Annotated walk-through: fitting a three-helix minibinder to a DUF4174 domain protein

The target is a DUF4174 domain-containing protein from the bacterium Allomuricauda, and the sequence shown may be one domain of it.
Target sequence: MKRFPVLMIFMFMLTSHAQEGMLKYRWKKRLVVLVSKDFNDSIPKVQLDLLDQEKERMKDRDMLVLRTSAKSEALGEFSISNNFEGVLLIGKDGGIKARYPFIVEPSKLFEIVDGMPMRKAEMRRKKGN
Starting minibinder, 63 residues: SSKEEVIARLQELAAGMSPEERAAMIAKMRPVYQEVIKMLEAEGSPQAEELREGYEKNKAVFQ

The predicted pose of the binder on its target:
Amino acid sequence: MKRFPVLMIFMFMLTSHAQEGMLKYRWKKRLVVLVSKDFNDSIPKVQLDLLDQEKERMKDRDMLVLRTSAKSEALGEFSISNNFEGVLLIGKDGGIKARYPFIVEPSKLFEIVDGMPMRKAEMRRKKGN
Amino acid sequence: SSKEEVIARLQELAAGMSPEERAAMIAKMRPVYQEVIKMLEAEGSPQAEELREGYEKNKAVFQ
């Protein structure tokens, strides 16, 4: 009996709020997905405020902040427990590039993005006009 | 923003907390950090040690 686990995993991902955002912004935006049980808690609020303070640097890197529920079933595919509260960095290709508990300094996310081949190519094109 | 700015923001938050609230914050942080560190260690990622150091710095703010 042959199994097709890749197809089932792909179909499962299509039912999540995070999946909807990933499909909409594929090849256009990098996603900074905040996962929390309660965005009125002080820790997620500090994380959001730090990211908002860096909105110009975020825009320069095509980075968009999204919020999602900690109970999202799609997180199970990424070996992240239902108790995870933190930040996921998702590349333009839809792949998870980093996972951080709250609170991560935004400059760490920028460092990761600036090391990506696609980002380096983008910077060369901007410099060359 | 820098790690120093993160610590400063956490210090502001902790200043408004009772000892009980600070203990609850540490208890909330611990399992999340432990899980991510364990995943990074299983992947052989050098970021595991970076995150371990970050956890100790954040925890110290609330002690």
């Amino acid at each position: 009996m042959k199994r097709f686990p890749v197809l089932m995993i792909f179909m499962f991902m299509l039912t999540s709020h995070a999946q909807e955002g990933m499909l909409k912004y594929r090849w256009k935006k990098r996603l900074v997905v905040l996962v929390s049980k309660d965005f009125n808690d002080s820790i997620p609020k500090v994380q959001l405020d730090l990211l908002d303070q860096e909105k110009e640097r975020m825009k320069d890197r095509d980075m968009l902040v999204l919020r999602t529920s900690a109970k999202s079933e799609a997180l199970g595919e990424f070996s992240i427990s239902n108790n995870f509260e933190g930040v996921l960095l998702i590349g333009k290709d839809g792949g998870i590039k980093a996972r951080y508990p709250f609170i991560v300094e935004p400059s760490k996310l920028f460092e990761i993005v600036d090391g990506m081949p696609m980002r380096k190519a983008e910077m060369r094109r901007k410099k060359g006009n | 923003s820098s790690k120093e700015e993160v610590i400063a923001r956490l210090q502001e938050l902790a200043a408004g907390m009772s000892p009980e609230e600070r203990a609850a914050m540490i208890a909330k942080m611990r399992p999340v950090y432990q899980e991510v560190i364990k995943m990074l260690e299983a992947e052989g990622s050098p970021q595991a040690e970076e995150l371990r150091e970050g956890y100790e710095k954040n925890k110290a703010v609330f002690q």

Nobody has measured binding here: every structure and every effect described below is the output of a structure prediction model.

The site on the target combines three kinds of surface. One helix presents S42, I43, V46, D49, L50 and Q53, a mostly greasy stripe with an acidic residue in it. A strand carries A98, R99 and Y100, and runs into a loop of P101, F102, I103, V104 and E105. Nearby lie the acidic loop residues D41 and E85, with F84 beside them, and S107 and K108 on a further helix.

The binder is a bundle of three helices. In the starting model, helix 1 lies against the target's helix, with R9 in a salt bridge to D49, L13 against S42, and V6 on I103 and E105. Helix 2 places V32, Y33 and V36 on P101, with V32 and V36 also touching F84, while K28 pairs with D41 and E43 with R99. Helix 3 adds L51 against P101 and E50 paired with K108. This starting minibinder is the first working design, and each candidate is compared with whichever design holds that place at the time.

The first candidate carries the edit S1Y, in the loop that opens the binder, and its computed binding goes down by a large margin. In the working design, the backbone of S1 hydrogen bonds to the target's E54 and S107. With Y1 the model settles on no reliable placement, so there are no new contacts to read. A bulky aromatic ring may simply be too large for this spot. The working design keeps S1.

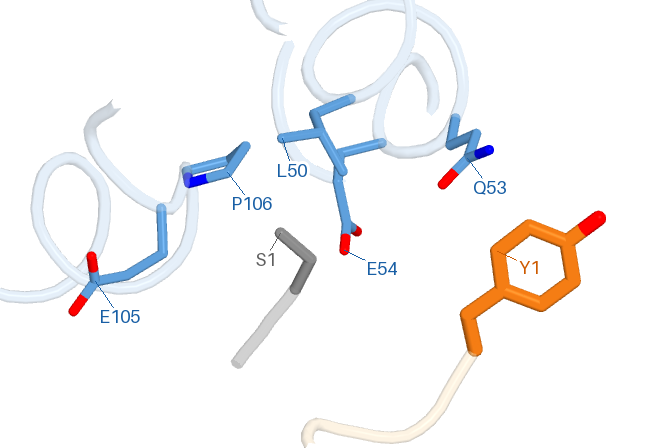
Close-up of S1Y laid onto the earlier design's pose, with the old side chain gray, the new one orange and the target's L50, Q53, E54, E105 and P106 blue. Throughout, dashed lines are the polar contacts of just the one model drawn; the discussion ignores those that don't recur across predictions.

The next candidate joins L13M on helix 1 to L51I on helix 3, and computed binding stays about where it was. L13 rests on the target's S42; M13 reaches S42, I43 and V46. L51 sits on P101, and I51 touches Y100 as well. All four side chains are greasy and similar in size, which probably explains why so little changes, though the pair cannot show what either edit does alone. Neither is carried forward.

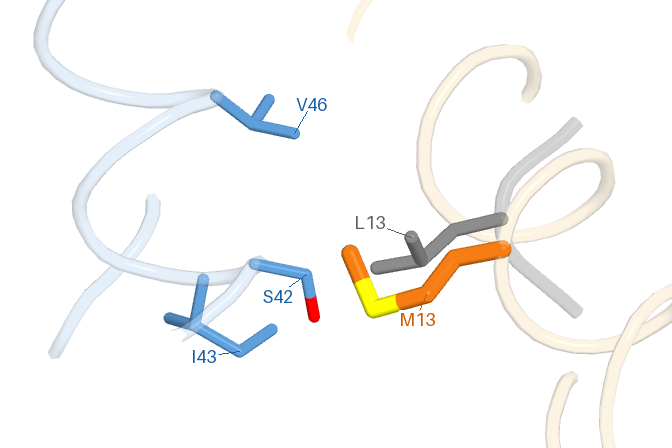
Close-up of L13M beside the target's S42, I43 and V46.

R9L is an edit in helix 1, facing the target's helix, and it sends computed binding down steeply. R9 forms a salt bridge with the target's D49. Leucine has no charge to offer in return, a likely reason for the drop, and the model gives L9 no dependable position. R9 stays in the working design.

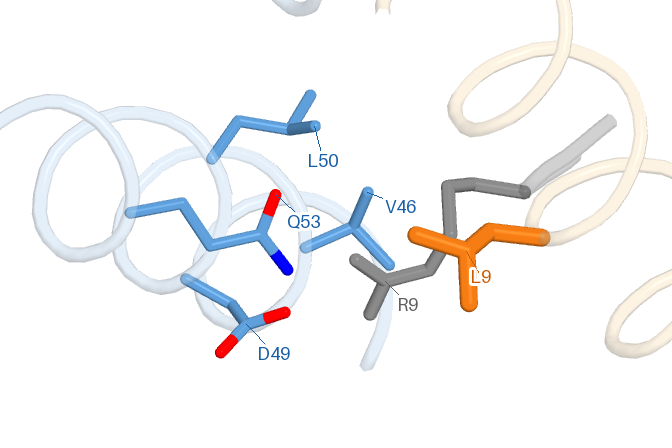
Close-up of R9L laid onto the earlier design's pose, with the target's V46, D49, L50 and Q53.

The edits S1R/R9Y change the opening loop and helix 1 together, and computed binding goes down, though less severely than with R9L. The old S1 backbone bonds to E54 and S107 and the old R9 bridge to D49 are the contacts at stake, and neither new side chain is placed with confidence. Losing the positive charge opposite D49 may contribute, but the two edits cannot be separated here. The working design is unchanged.

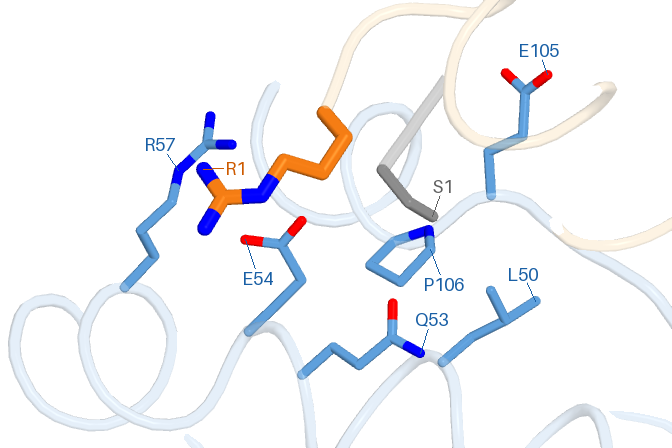
Close-up of S1R, with the target's L50, Q53, E54, R57, E105 and P106.

With M39R/E43K, both on helix 2 near the target's R99, computed binding falls a long way. M39 lies against R99, and E43 forms a salt bridge with it. The edits place two positive side chains close to a positive residue, so repulsion is a reasonable inference. The model finds no trustworthy pose for either one, and the pair leaves their separate shares unknown. M39 and E43 remain.

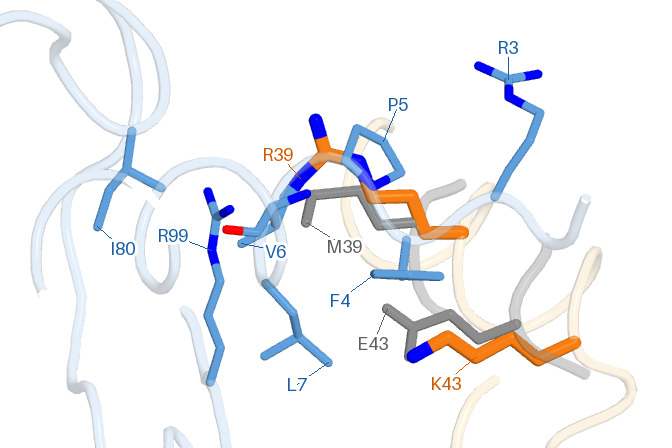
Close-up of M39R/E43K, with the target's R3, F4, P5, V6, L7, I80 and R99.

M39Q/Y55F pairs another edit at position 39 with one on helix 3, and computed binding goes up by a large margin. M39 packed against the target's R99; Q39 hydrogen bonds to it instead. Position 55 has no steady target contact before or after, while S1 gains a contact with P106. A polar, uncharged side chain plausibly suits R99 better than a greasy one, but how much Y55F adds is unresolved. Both edits enter the working design.

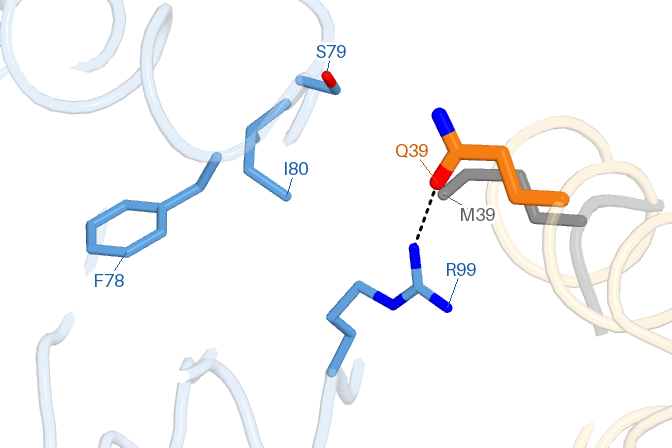
Close-up of M39Q, with the target's F78, S79, I80 and R99.

V32R, on helix 2, raises computed binding again, by a clear but smaller step. V32 packed on the target's F84 and P101. R32 gives up those contacts for salt bridges with D41 and E85, and it also lies against E85. The positive charge among acidic loop residues is the likely benefit, and it comes even though Y33 loses its hydrogen bond to the backbone of F102. The working design now holds R32 along with Q39 and F55.

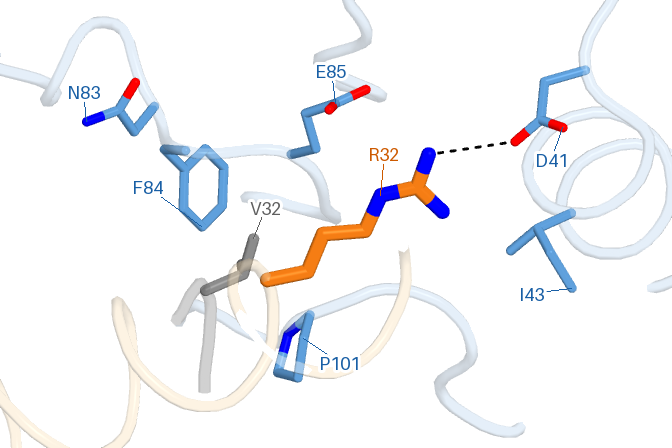
Close-up of V32R, with the target's D41, I43, N83, F84, E85 and P101.

L13E puts an acid on helix 1 where the binder faces the target's greasy stripe, and computed binding goes down. L13 touched S42; E13 touches V46 instead. A charged group set against a greasy valine is probably a poor exchange. L13 is retained.

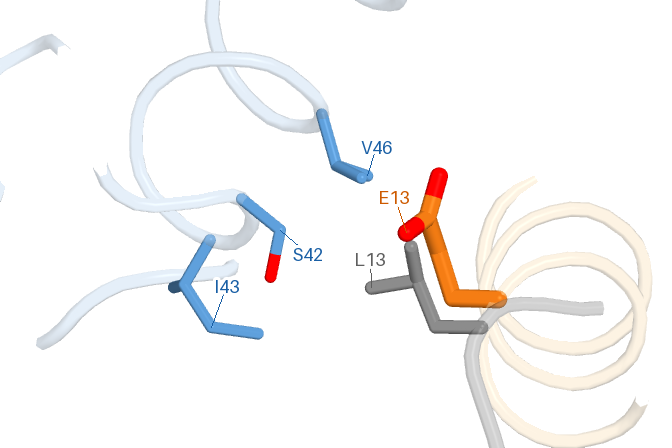
Close-up of L13E, with the target's S42, I43 and V46.

S2R/R9Q alters two helix 1 residues, and the computed binding drops sharply. S2 had only a marginal contact with the target's E105, whereas R9 held the salt bridge to D49. Neither replacement is confidently placed. Glutamine is polar but uncharged, so it cannot restore that bridge, which may be part of the loss; what S2R contributes is unknown. S2 and R9 both stay.

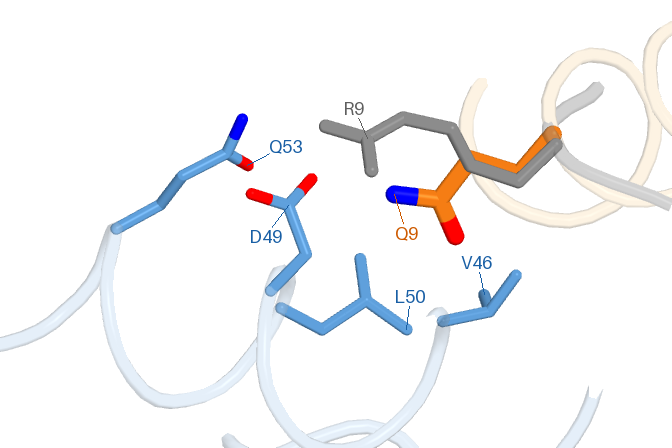
Close-up of R9Q laid onto the earlier design's pose, with the target's V46, D49, L50 and Q53.

R9Y, now tried without a partner, brings a large fall in computed binding. This time the model does place the tyrosine: Y9 packs on the target's V46, D49 and L50 and hydrogen bonds to D49. Nearby, V6 trades I103 for L50, and L13 loses S42. So Y9 touches more residues than R9 did, yet the prediction is much poorer. The missing positive charge opposite D49 is the simplest explanation. R9 is kept.

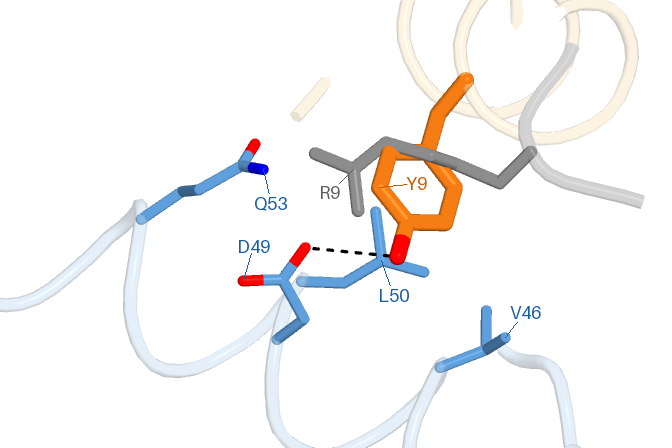
Close-up of R9Y, with the target's V46, D49, L50 and Q53.

S1R, also on its own this time, lowers computed binding by a wide margin. S1 made backbone hydrogen bonds to the target's E54 and S107 and packed on P106. R1 comes close to the target's R57, a residue of the same charge, and V6 loses its contact with I103. Repulsion between the two arginines is the likely problem. S1 stays in place.

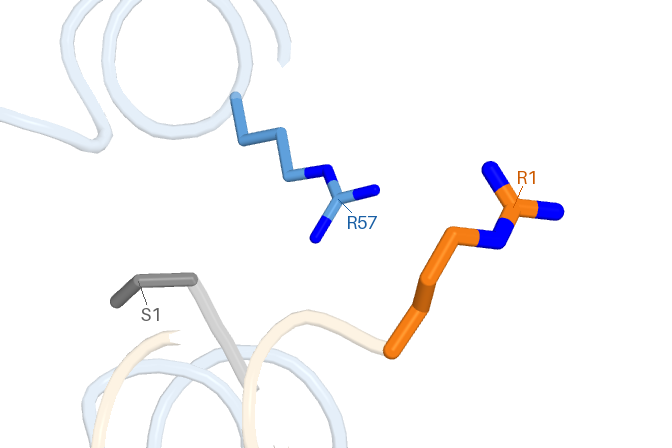
Close-up of S1R with the old binder laid onto the new pose, showing the target's R57.

K3M/V36A joins an edit on helix 1 to one in the middle of helix 2, and computed binding goes down heavily. K3 had a slight contact with the target's E105, while V36 packed on F84, R99 and P101. The model cannot place M3 or A36 reliably. Alanine is smaller than valine and would cover less of that surface, a possible cause, but K3M may matter too. Neither edit is adopted.

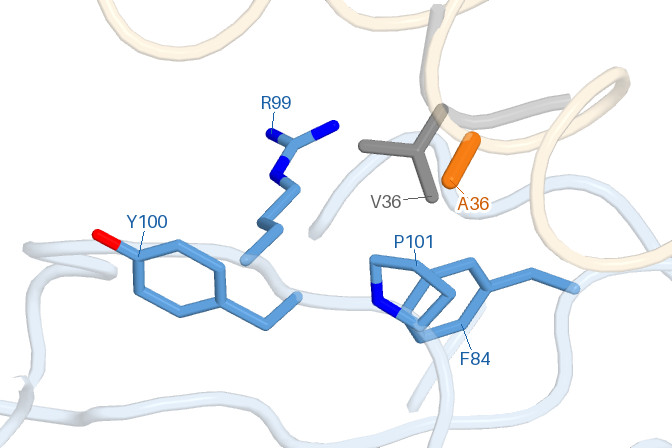
Close-up of V36A, with the target's F84, R99, Y100 and P101.

S1Q returns to the opening loop, and computed binding goes down, by less than with S1R. On paper the contacts look richer: Q1 keeps the backbone hydrogen bonds to the target's E54 and S107, adds side-chain hydrogen bonds to Q53 and to the backbone of L50, and packs on L50, E54 and P106. These contacts do not explain the decline. It is a useful reminder that a longer contact list need not mean a better prediction. S1 remains.

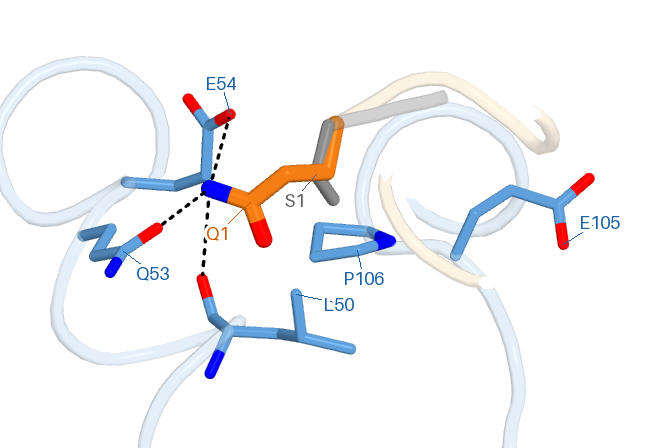
Close-up of S1Q, with the target's L50, Q53, E54, E105 and P106.

N58Q, on helix 3, moves computed binding up. N58 had no steady contact with the target, while the side chain of Q58 hydrogen bonds to the backbone of I103. Glutamine is longer than asparagine by one carbon, which may be what lets it reach. Elsewhere M25 and M29 gain contact with F102 and K3 with E105, while R32 loses its bridge to D41 but keeps the one to E85, and E35 loses its hydrogen bond to S81. Q58 joins the working design.

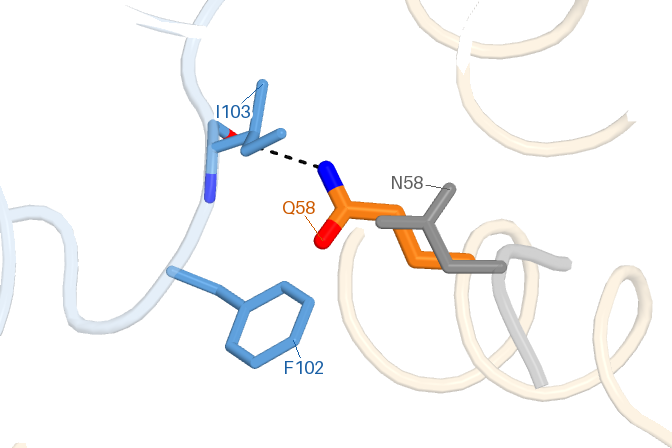
Close-up of N58Q, with the target's F102 and I103.

R9E reverses the charge at position 9 of helix 1, and computed binding goes down. R9 packed on the target's V46 and bridged D49. E9 leans on L50 instead and sits near D49 with the same negative charge, so repulsion replaces attraction, a sensible reading of the loss. L13 also gives up V46. R9 stays.

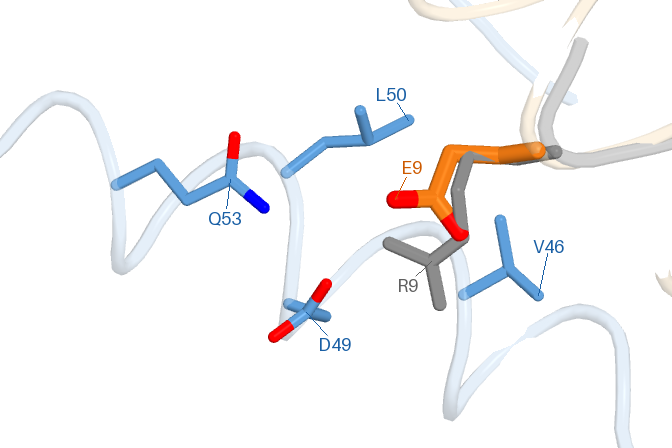
Close-up of R9E, with the target's V46, D49, L50 and Q53.

Y33R, on helix 2 over the target's proline and phenylalanine loop, costs a great deal of computed binding. Y33 packed on P101 and F102; R33 keeps little more than a graze of P101. L10 gains I103, but E50 loses Y100. Arginine lacks the aromatic ring that Y33 lays on this greasy patch, probably the main loss. Y33 is retained.

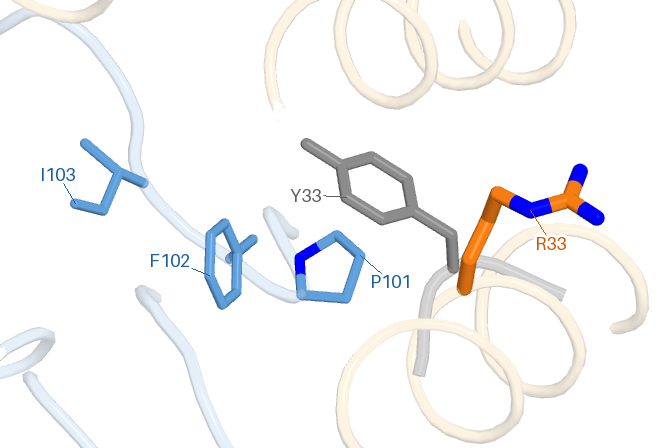
Close-up of Y33R, with the target's P101, F102 and I103.

R32Y revisits position 32 on helix 2, and computed binding drops far below the working design. R32 had a salt bridge with the target's E85 and packed on E85, P101 and F102. Y32 still hydrogen bonds to E85 and packs on it and N83, but its contacts with P101 and F102 are gone, and Q47 loses A98. Tyrosine brings no positive charge to answer the acid, a likely weakness. R32 remains.

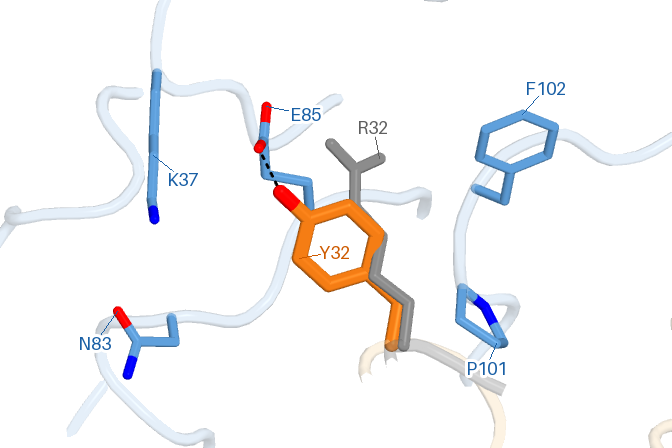
Close-up of R32Y, with the target's K37, N83, E85, P101 and F102.

Y33N tests a small polar side chain at position 33, and computed binding goes down, though not as far as with Y33R. N33 still touches the target's P101 and F102. Around it, M25 and M29 lose F102 and R32 loses P101, while E35 regains S81, Q39 regains its hydrogen bond to R99, and L51 adds F102. The absent aromatic ring is again the likely reason. Y33 stays.

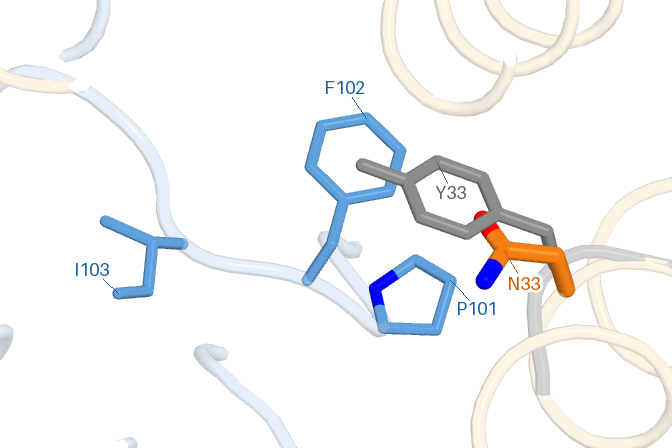
Close-up of Y33N, with the target's P101, F102 and I103.

E43S/L51I combines an edit near the end of helix 2 with one on helix 3, and computed binding goes down. E43 held a salt bridge with the target's R99, and S43 has no steady contact. I51 touches Y100 and P101 just as L51 did. Q39 regains its bond to R99 and L10 gains I103, but Q47 loses A98. The lost charge pair at R99 is a plausible cause, though the edits were not separated. Both original residues stay.

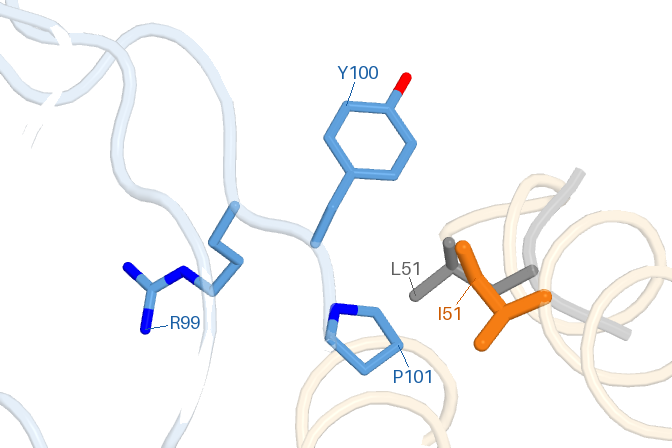
Close-up of L51I, with the target's R99, Y100 and P101.

The best design overall is therefore the starting minibinder with M39Q, Y55F, V32R and N58Q, and its computed binding is far above that of the start.
Final design: SSKEEVIARLQELAAGMSPEERAAMIAKMRPRYQEVIKQLEAEGSPQAEELREGFEKQKAVFQ

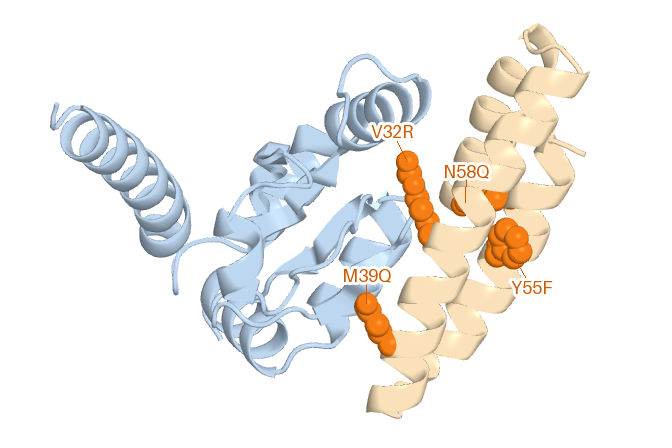
The whole final complex, target pale blue and binder pale orange, with the side chains that differ from the start shown as orange spheres.

What do the predictions favor against this target? On helix 1, they favor a positive side chain at position 9, opposite D49. Leucine, tyrosine and glutamate each lower computed binding when tried alone there, and glutamine does so alongside S2R. Position 13 favors a greasy side chain for S42 and V46: leucine serves, methionine looks equivalent in a paired test, and glutamate is one to avoid. In the opening loop, small S1 is favored over tyrosine, arginine or glutamine, although the contacts do not fully say why.

On helix 2, position 33 favors an aromatic ring over P101 and F102, and both arginine and asparagine do worse. Position 32 favors arginine, which can pair with E85, over valine or tyrosine. V36 packs on F84 and P101 and is probably best left at that size, but alanine was tried only together with K3M. Around R99, the favored arrangement is a polar, uncharged Q39 beside an acidic E43. Extra positive charge there should be avoided, with the caution that every edit at these two positions came with a partner.

On helix 3, Q58 is favored for its reach to the backbone of I103, and L51 supplies greasy contact with Y100 and P101, where isoleucine makes similar contacts. The role of F55 remains open. In short, the predictions favor a binder that matches charge at D49, E85 and R99, keeps greasy and aromatic cover over the P101 and F102 loop, and leaves its first residue small.